Engineer: The site on FAD assembly factor SdhE mixes exposed methionines and isoleucines with acidic and basic side chains, mostly on helices. How does a 65-residue minibinder cover the greasy parts without stranding the charges?

The target sequence is MSGIPYDQLKETPGAHAGETPEHRVKRLAMRSMRRGIKEMDIILTRYADDHLEDMSADELDLYEALLGENDQDLYQWVSGQQDAPEALSELISRIANHMQSR

The starting design is SPDERRLAELEANFDEKKAGFLKAMAAGPGTPDQRDELARRRREYVGARDALLEFVVRLQREAQQ

In silico complex, binder last:
């Protein structure tokens, strides 16, 4: 019996299984608030306050992936100092535009 | 510089209001008074956050001109 891919078990499968959309939004809002640099805290929490409840499941998946990135990298992307990865480019652009809006 | 002083003031206020909000959240669900306090702390935090962000954005725009 050699077929079970043990490294897939290292992800926490079902860590959020049964999570309601409401619980997911609250969890991601908290993660947006717990950043390692102040700039990303203020940028992401305002974006999350205004958009998180209206995101589709696919949009939440992408936002959650973004929250996993390094805060220094996120700031460089949002501020335009470096190009964002292709997968995050559209979301980073929306966050950057939101940062600049009233 | 005046900008450095203002930034430090906004950052200190943000840190204070964030700490107060996190503390109120950690107290958990409770009495109506505790829920009112949480809401007040959230508003203070949001206000401090928005003021700091507005200043950061203004500095960023000025540096790009």
């Amino acid at each position: 019996m050699s077929g079970i891919p043990y490294d897939q078990l290292k992800e926490t499968p079902g860590a959020h299984a049964g999570e309601t959309p409401e619980h997911r939004v609250k969890r991601l809002a908290m993660r947006s608030m717990r950043r390692g640099i102040k700039e990303m805290d203020i940028i992401l929490t305002r974006y999350a306050d205004d958009h998180l409840e209206d995101m589709s499941a696919d949009e939440l998946d992408l936002y959650e992936a973004l929250l996993g990135e390094n805060d220094q990298d996120l700031y460089q992307w949002v501020s335009g100092q470096q190009d964002a990865p292709e997968a995050l480019s559209e979301l980073i652009s929306r966050i950057a535009n939101h940062m600049q809006s009233r | 510089s005046p900008d450095e002083r203002r930034l430090a003031e906004l950052e200190a206020n943000f840190d204070e209001k964030k700490a107060g909000f996190l503390k109120a959240m950690a107290a958990g669900p409770g009495t109506p008074d505790q829920r009112d306090e949480l809401a007040r702390r959230r508003r203070e935090y949001v206000g401090a956050r928005d003021a700091l962000l507005e200043f950061v954005v203004r500095l960023q725009r000025e540096a790009q001109q």

Analyst: It lays two helices across the site. The first covers the target's M30, M33, K38 and D41, and the second runs along I42, T45, R46 and D49 to M99 and Q100. All structures and outcomes here come from computation, and none from experiment.

Engineer: Every substitution is in the binder, and each candidate is compared with the incumbent, the best design so far. What does R49W do?

Analyst: It is predicted to destabilize the complex severely. The binder's R49, on helix 2, lies against target I42, T45 and R46, hydrogen-bonds to the T45 backbone and pairs with target D49. Tryptophan cannot make that salt bridge, which may be why the candidate has no reliable placement.

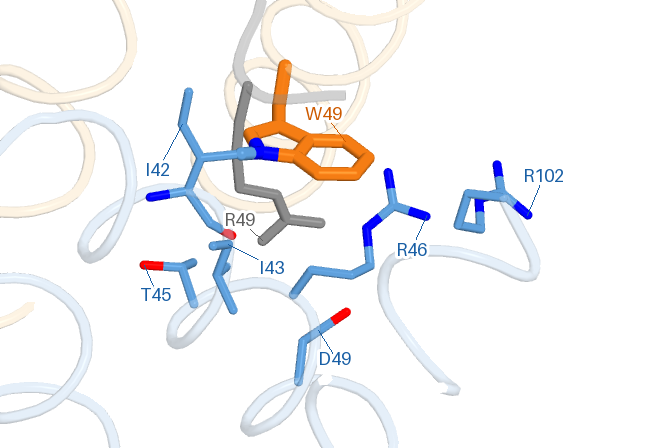
R49W is shown near target I42, T45, R46 and D49, with the old side chain gray, the new one orange and target residues blue. In every panel, a dashed line is a polar contact in that particular model; the text goes by what most predictions agree on, which may be fewer bonds.

Engineer: How about K18R+L22A on helix 1?

Analyst: Predicted binding is much weaker. Both original residues touch target M33, and K18 also bonds to its backbone and pairs with D41. Arginine keeps the charge but changes the geometry, while alanine removes nonpolar surface. The binding mode becomes uncertain, and either could be responsible.

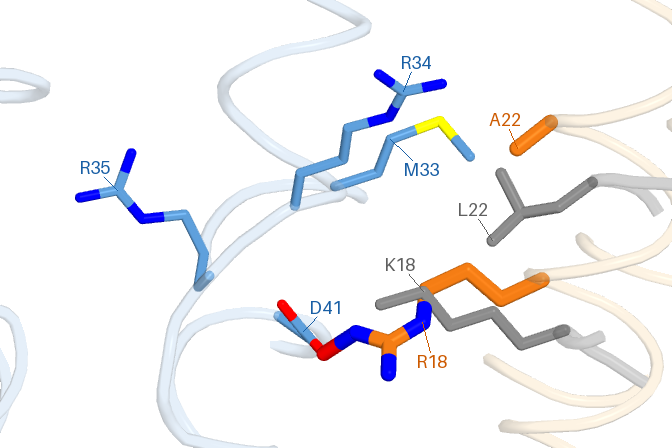
K18R+L22A is shown with target M33, R34 and D41.

Engineer: L53I only moves a methyl group. What happens?

Analyst: The modelled interface deteriorates sharply, leaving no trustworthy arrangement. L53 nestles among target I42, R46 and M99. Isoleucine branches closer to the backbone and suits helices less well, so I infer that shape matters here beyond hydrophobicity.

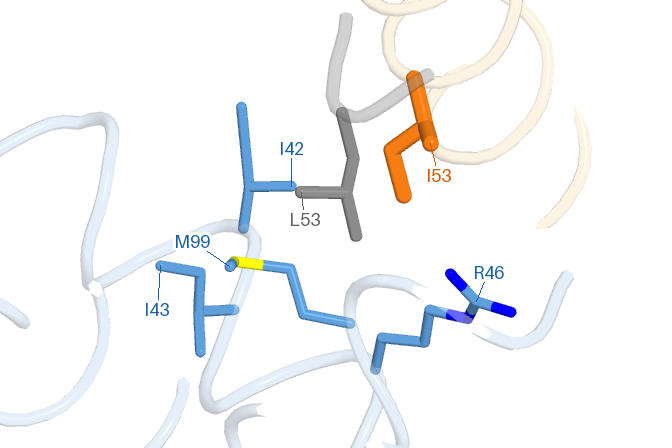
L53I appears beside target I42, R46 and M99.

Engineer: And K18F?

Analyst: It ranks far worse, with no settled docking. A phenyl ring could in principle cover target M33, but it can neither bond to that backbone nor pair with D41. Those polar contacts are probably what lysine contributes.

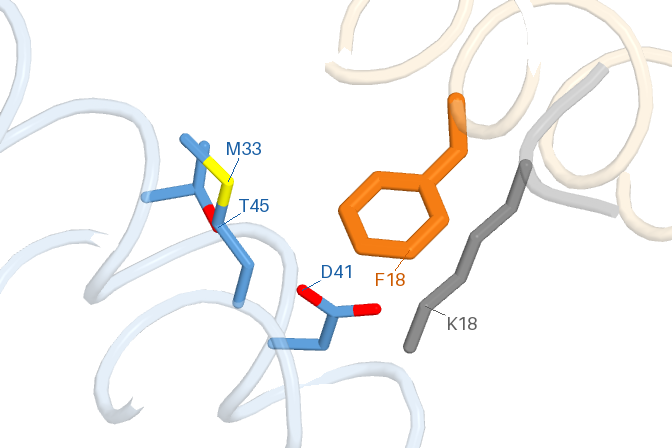
K18F is drawn with target M33, D41 and T45.

Engineer: What about L52F?

Analyst: That candidate is far inferior by the score. L52 on helix 2 rests against target K38 and I42. The ring may be too bulky for that space, though the prediction is too uncertain to show a clash.

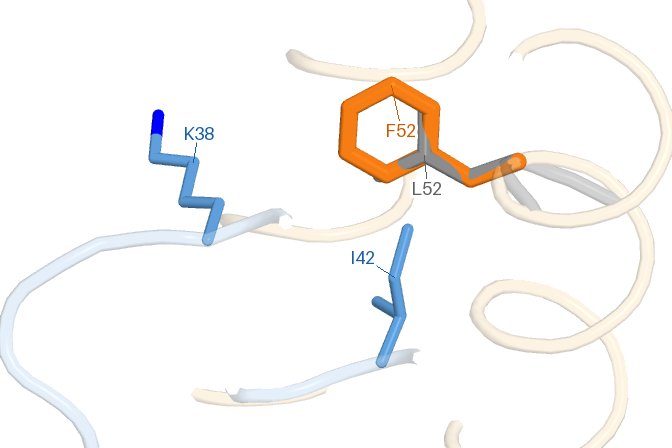
L52F sits next to target K38 and I42.

Engineer: How does D15L+Y45F fare?

Analyst: The pair is predicted to destabilize the complex greatly. Leucine gives up the salt bridge from the binder's D15 to target K38, and phenylalanine lacks the hydroxyl that Y45 offers target D41. No dependable structure emerges, and I cannot apportion the loss.

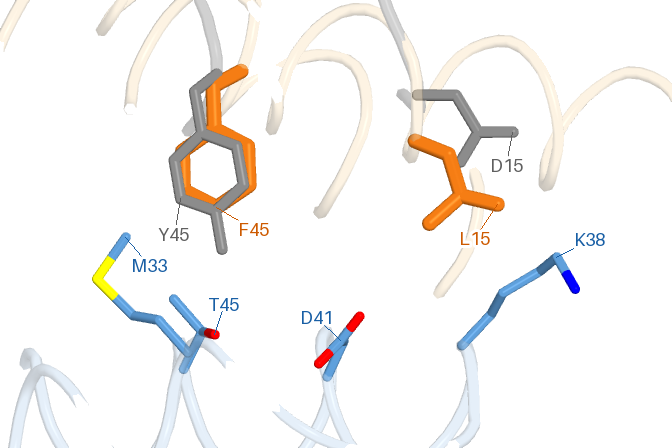
D15L+Y45F is shown among target M33, K38, D41 and T45.

Engineer: What does Y45M do by itself?

Analyst: Predicted binding is far weaker, and the placement is unresolved. The binder's tyrosine leans on target M33 while bonding to D41. Methionine has neither a rigid ring nor a hydroxyl, and either loss could matter.

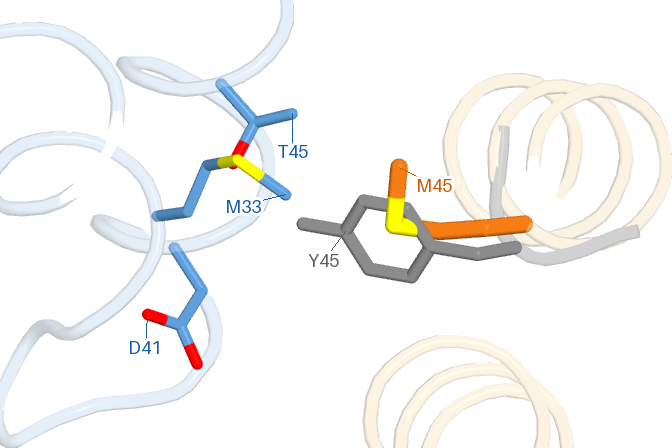
Y45M appears with target M33, D41 and T45.

Engineer: And A19R+Q60A?

Analyst: It ranks much worse and has no convincing orientation. The binder's A19 makes no lasting target contact, while Q60, near the end of helix 2, hydrogen-bonds to target Q100. Alanine cannot keep that bond, but the added arginine could also be the cause.

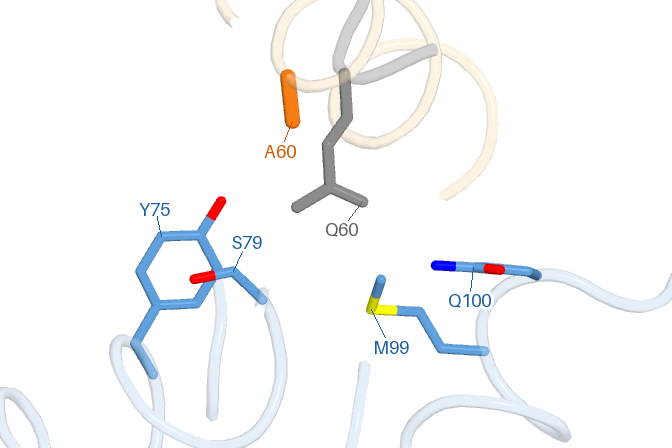
Q60A is drawn near target Y75, S79, M99 and Q100.

Engineer: What happens with R49W+V56M?

Analyst: The modelled interface deteriorates badly. The binder's V56 only grazes target I42, and a longer methionine might reach further, but the model cannot place this candidate. R49W alone already incurs a large loss, so we learn only that V56M does not rescue it.

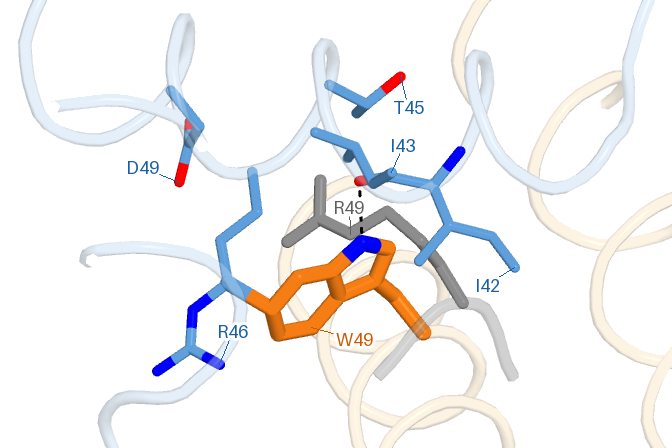
R49W is shown against target I42, T45, R46 and D49.

Engineer: How about K18E?

Analyst: By the score it is greatly inferior, with no credible docking. Glutamate would put a negative charge beside target D41 and cannot donate a hydrogen bond to the M33 backbone. Together with the other variants here, that suggests a need for lysine's charge and possibly its slim shape.

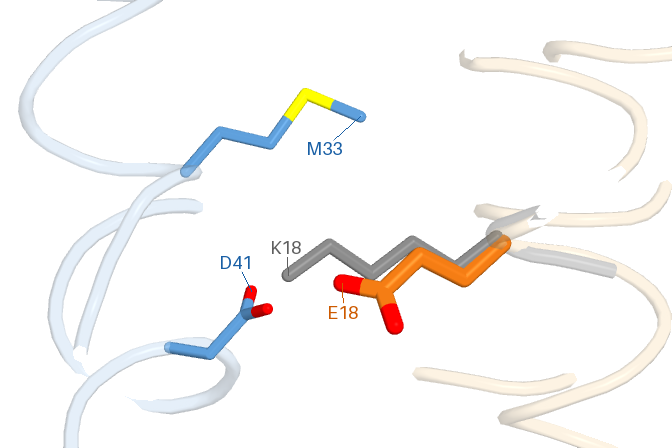
K18E is overlaid on the earlier design's pose, beside target M33 and D41.

Engineer: What does F14Y+Q60R give?

Analyst: It ranks better and becomes the incumbent. On helix 1, Y14 keeps phenylalanine's contact with target K38 and I42 and adds a hydrogen bond to D41. R60 trades the Q100 bond for contact with target S79 and a bond to its backbone. Meanwhile, the binder's Y45 loses its bond to D41, and R61 loses its bond to the Q100 side chain. Neither substitution can take the credit alone.

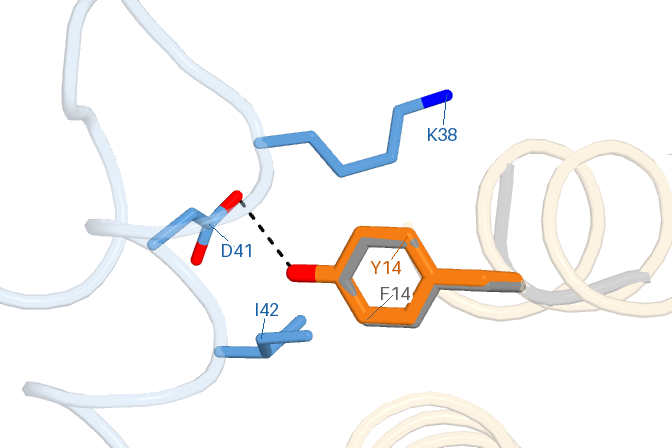
F14Y is shown with target K38, D41 and I42, the old binder overlaid on the new pose.

Engineer: From that incumbent, what about R60K?

Analyst: Predicted binding is essentially unchanged, so R60 stays. Lysine gives up the contacts with target S79 and merely brushes Y75. The S79 bond therefore seems dispensable, at least when a long, positive side chain remains.

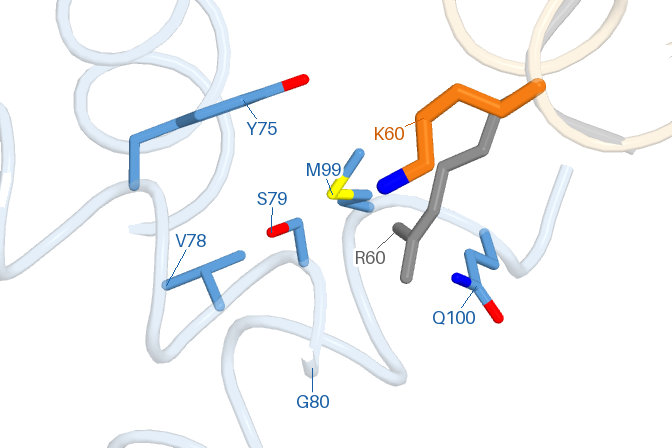
R60K appears near target Y75, S79 and Q100.

Engineer: And Y14H?

Analyst: It ranks about level, and Y14 is retained. Histidine still lies against target K38 and I42 but makes no bond to D41, while the binder's Y45 gains contact with target T45. A ring covering that patch may matter more than the hydrogen bond.

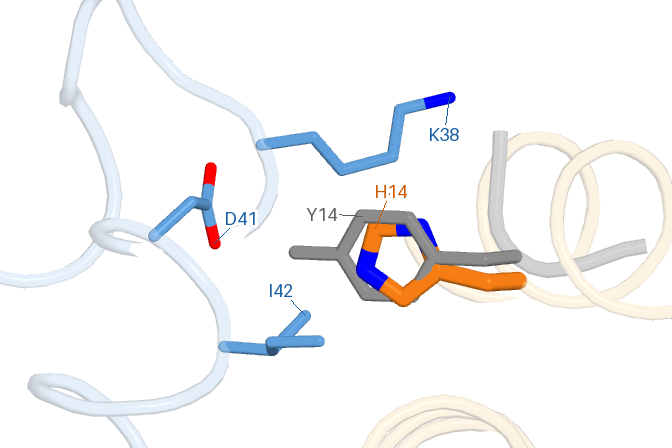
Y14H is drawn with target K38, D41 and I42.

Engineer: What does L22E do?

Analyst: It is predicted to stabilize the complex, and it is carried forward into the incumbent. Glutamate keeps leucine's contact with target M33 and adds a salt bridge to R34, in a target loop. Its methylenes apparently provide enough cover while its tip reaches a charge that leucine cannot pair with.

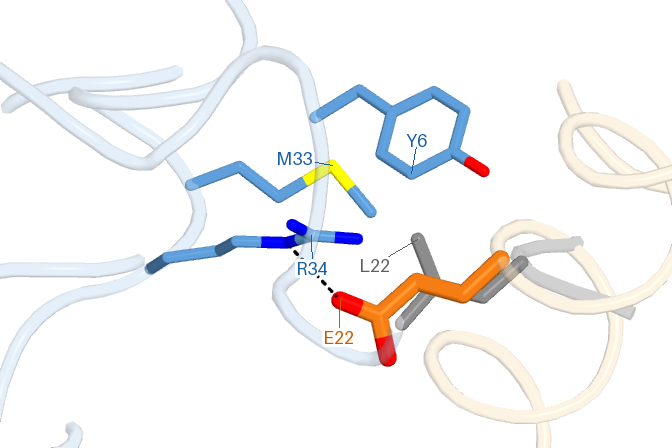
L22E is shown beside target Y6, M33 and R34.

Engineer: How does G47A compare?

Analyst: The modelled interface is about as good as before, so the incumbent keeps G47. Neither residue makes steady contact with the target from this spot on helix 2. Alanine generally favors helices, but no benefit shows here.

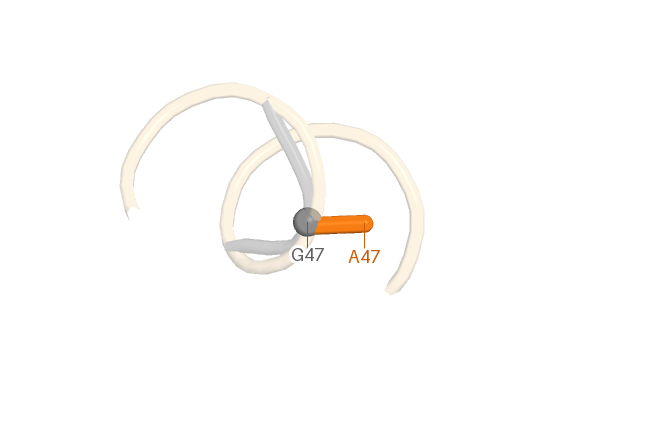
G47A is shown with the old binder overlaid on the new pose and no target residue close enough to draw.

Engineer: What about E11R+E22R?

Analyst: Predicted binding is much weaker, and the binder's position becomes unclear. Its E11 lies against target K38, and E22 pairs with R34. Both reversals would bring positive charges together, so repulsion is plausible, though neither is isolated.

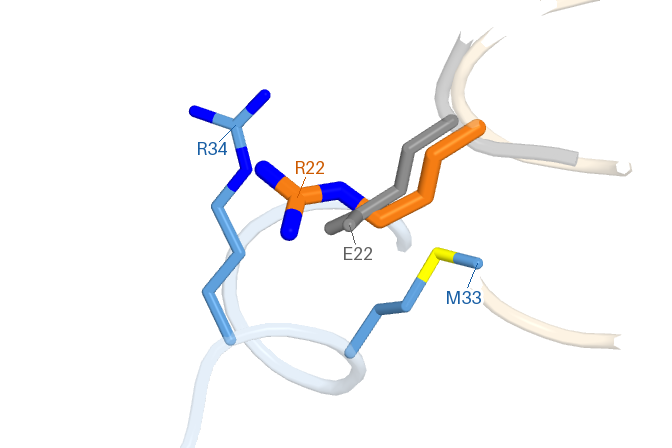
E22R appears with target M33 and R34.

Engineer: And E11D+R49Y?

Analyst: This candidate ranks far worse, without a well-defined complex. Aspartate shortens the side chain touching target K38, and tyrosine forfeits the salt bridge to target D49. That echoes the tryptophan result, but E11D may contribute too.

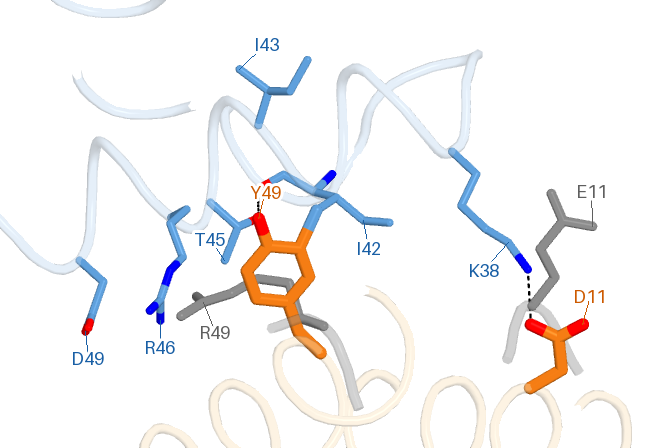
E11D+R49Y is drawn with target K38, I42, T45, R46 and D49.

Engineer: What happens with R60D?

Analyst: The modelled interface deteriorates markedly. Aspartate loses target S79 and only skims Q100. Since lysine also loses S79 at no evident cost, the contacts alone do not explain this. The short reach or negative charge may be responsible.

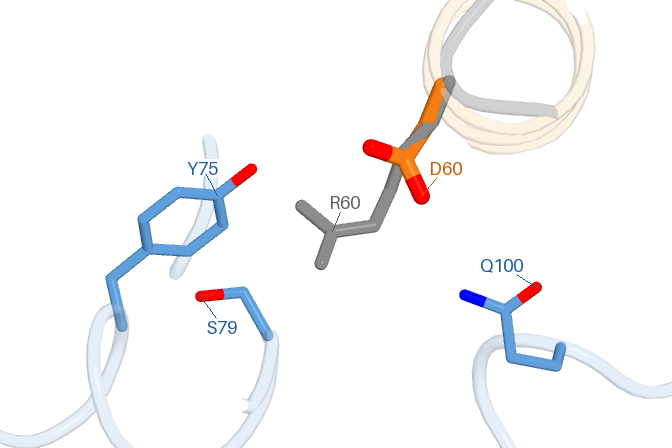
R60D is shown near target Y75, S79 and Q100.

Engineer: Which design comes out on top?

Analyst: The one carrying F14Y+L22E+Q60R, which ranks far better than the start and has a confidently predicted interface. In its model, Y14 touches target K38 and I42 without the D41 bond, and the binder's Y45 bonds to target T45.

Its sequence is SPDERRLAELEANYDEKKAGFEKAMAAGPGTPDQRDELARRRREYVGARDALLEFVVRLRREAQQ

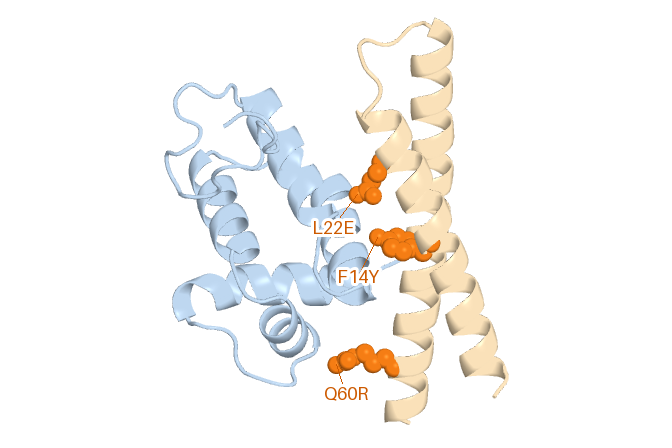
The whole final complex shows the target in pale blue, the binder in pale orange and the side chains that differ from the start as orange spheres.

Engineer: So what does this target want from a binder?

Analyst: The predictions favor close nonpolar packing bordered by matched charges. On the binder's helix 1, that means lysine at 18 for target D41 and the M33 backbone, glutamate at 22 for R34, and a ring such as tyrosine or histidine at 14 over K38 and I42. The acids at 11 and 15 suit K38, although they are only ever changed alongside other residues.

On helix 2, the predictions favor tyrosine at 45 against target M33, arginine at 49 for target D49, leucines at 52 and 53 around I42, and arginine or lysine at 60. They disfavor aromatics at 18, 49 and 52, methionine at 45, isoleucine at 53, and acids at 18 or 60.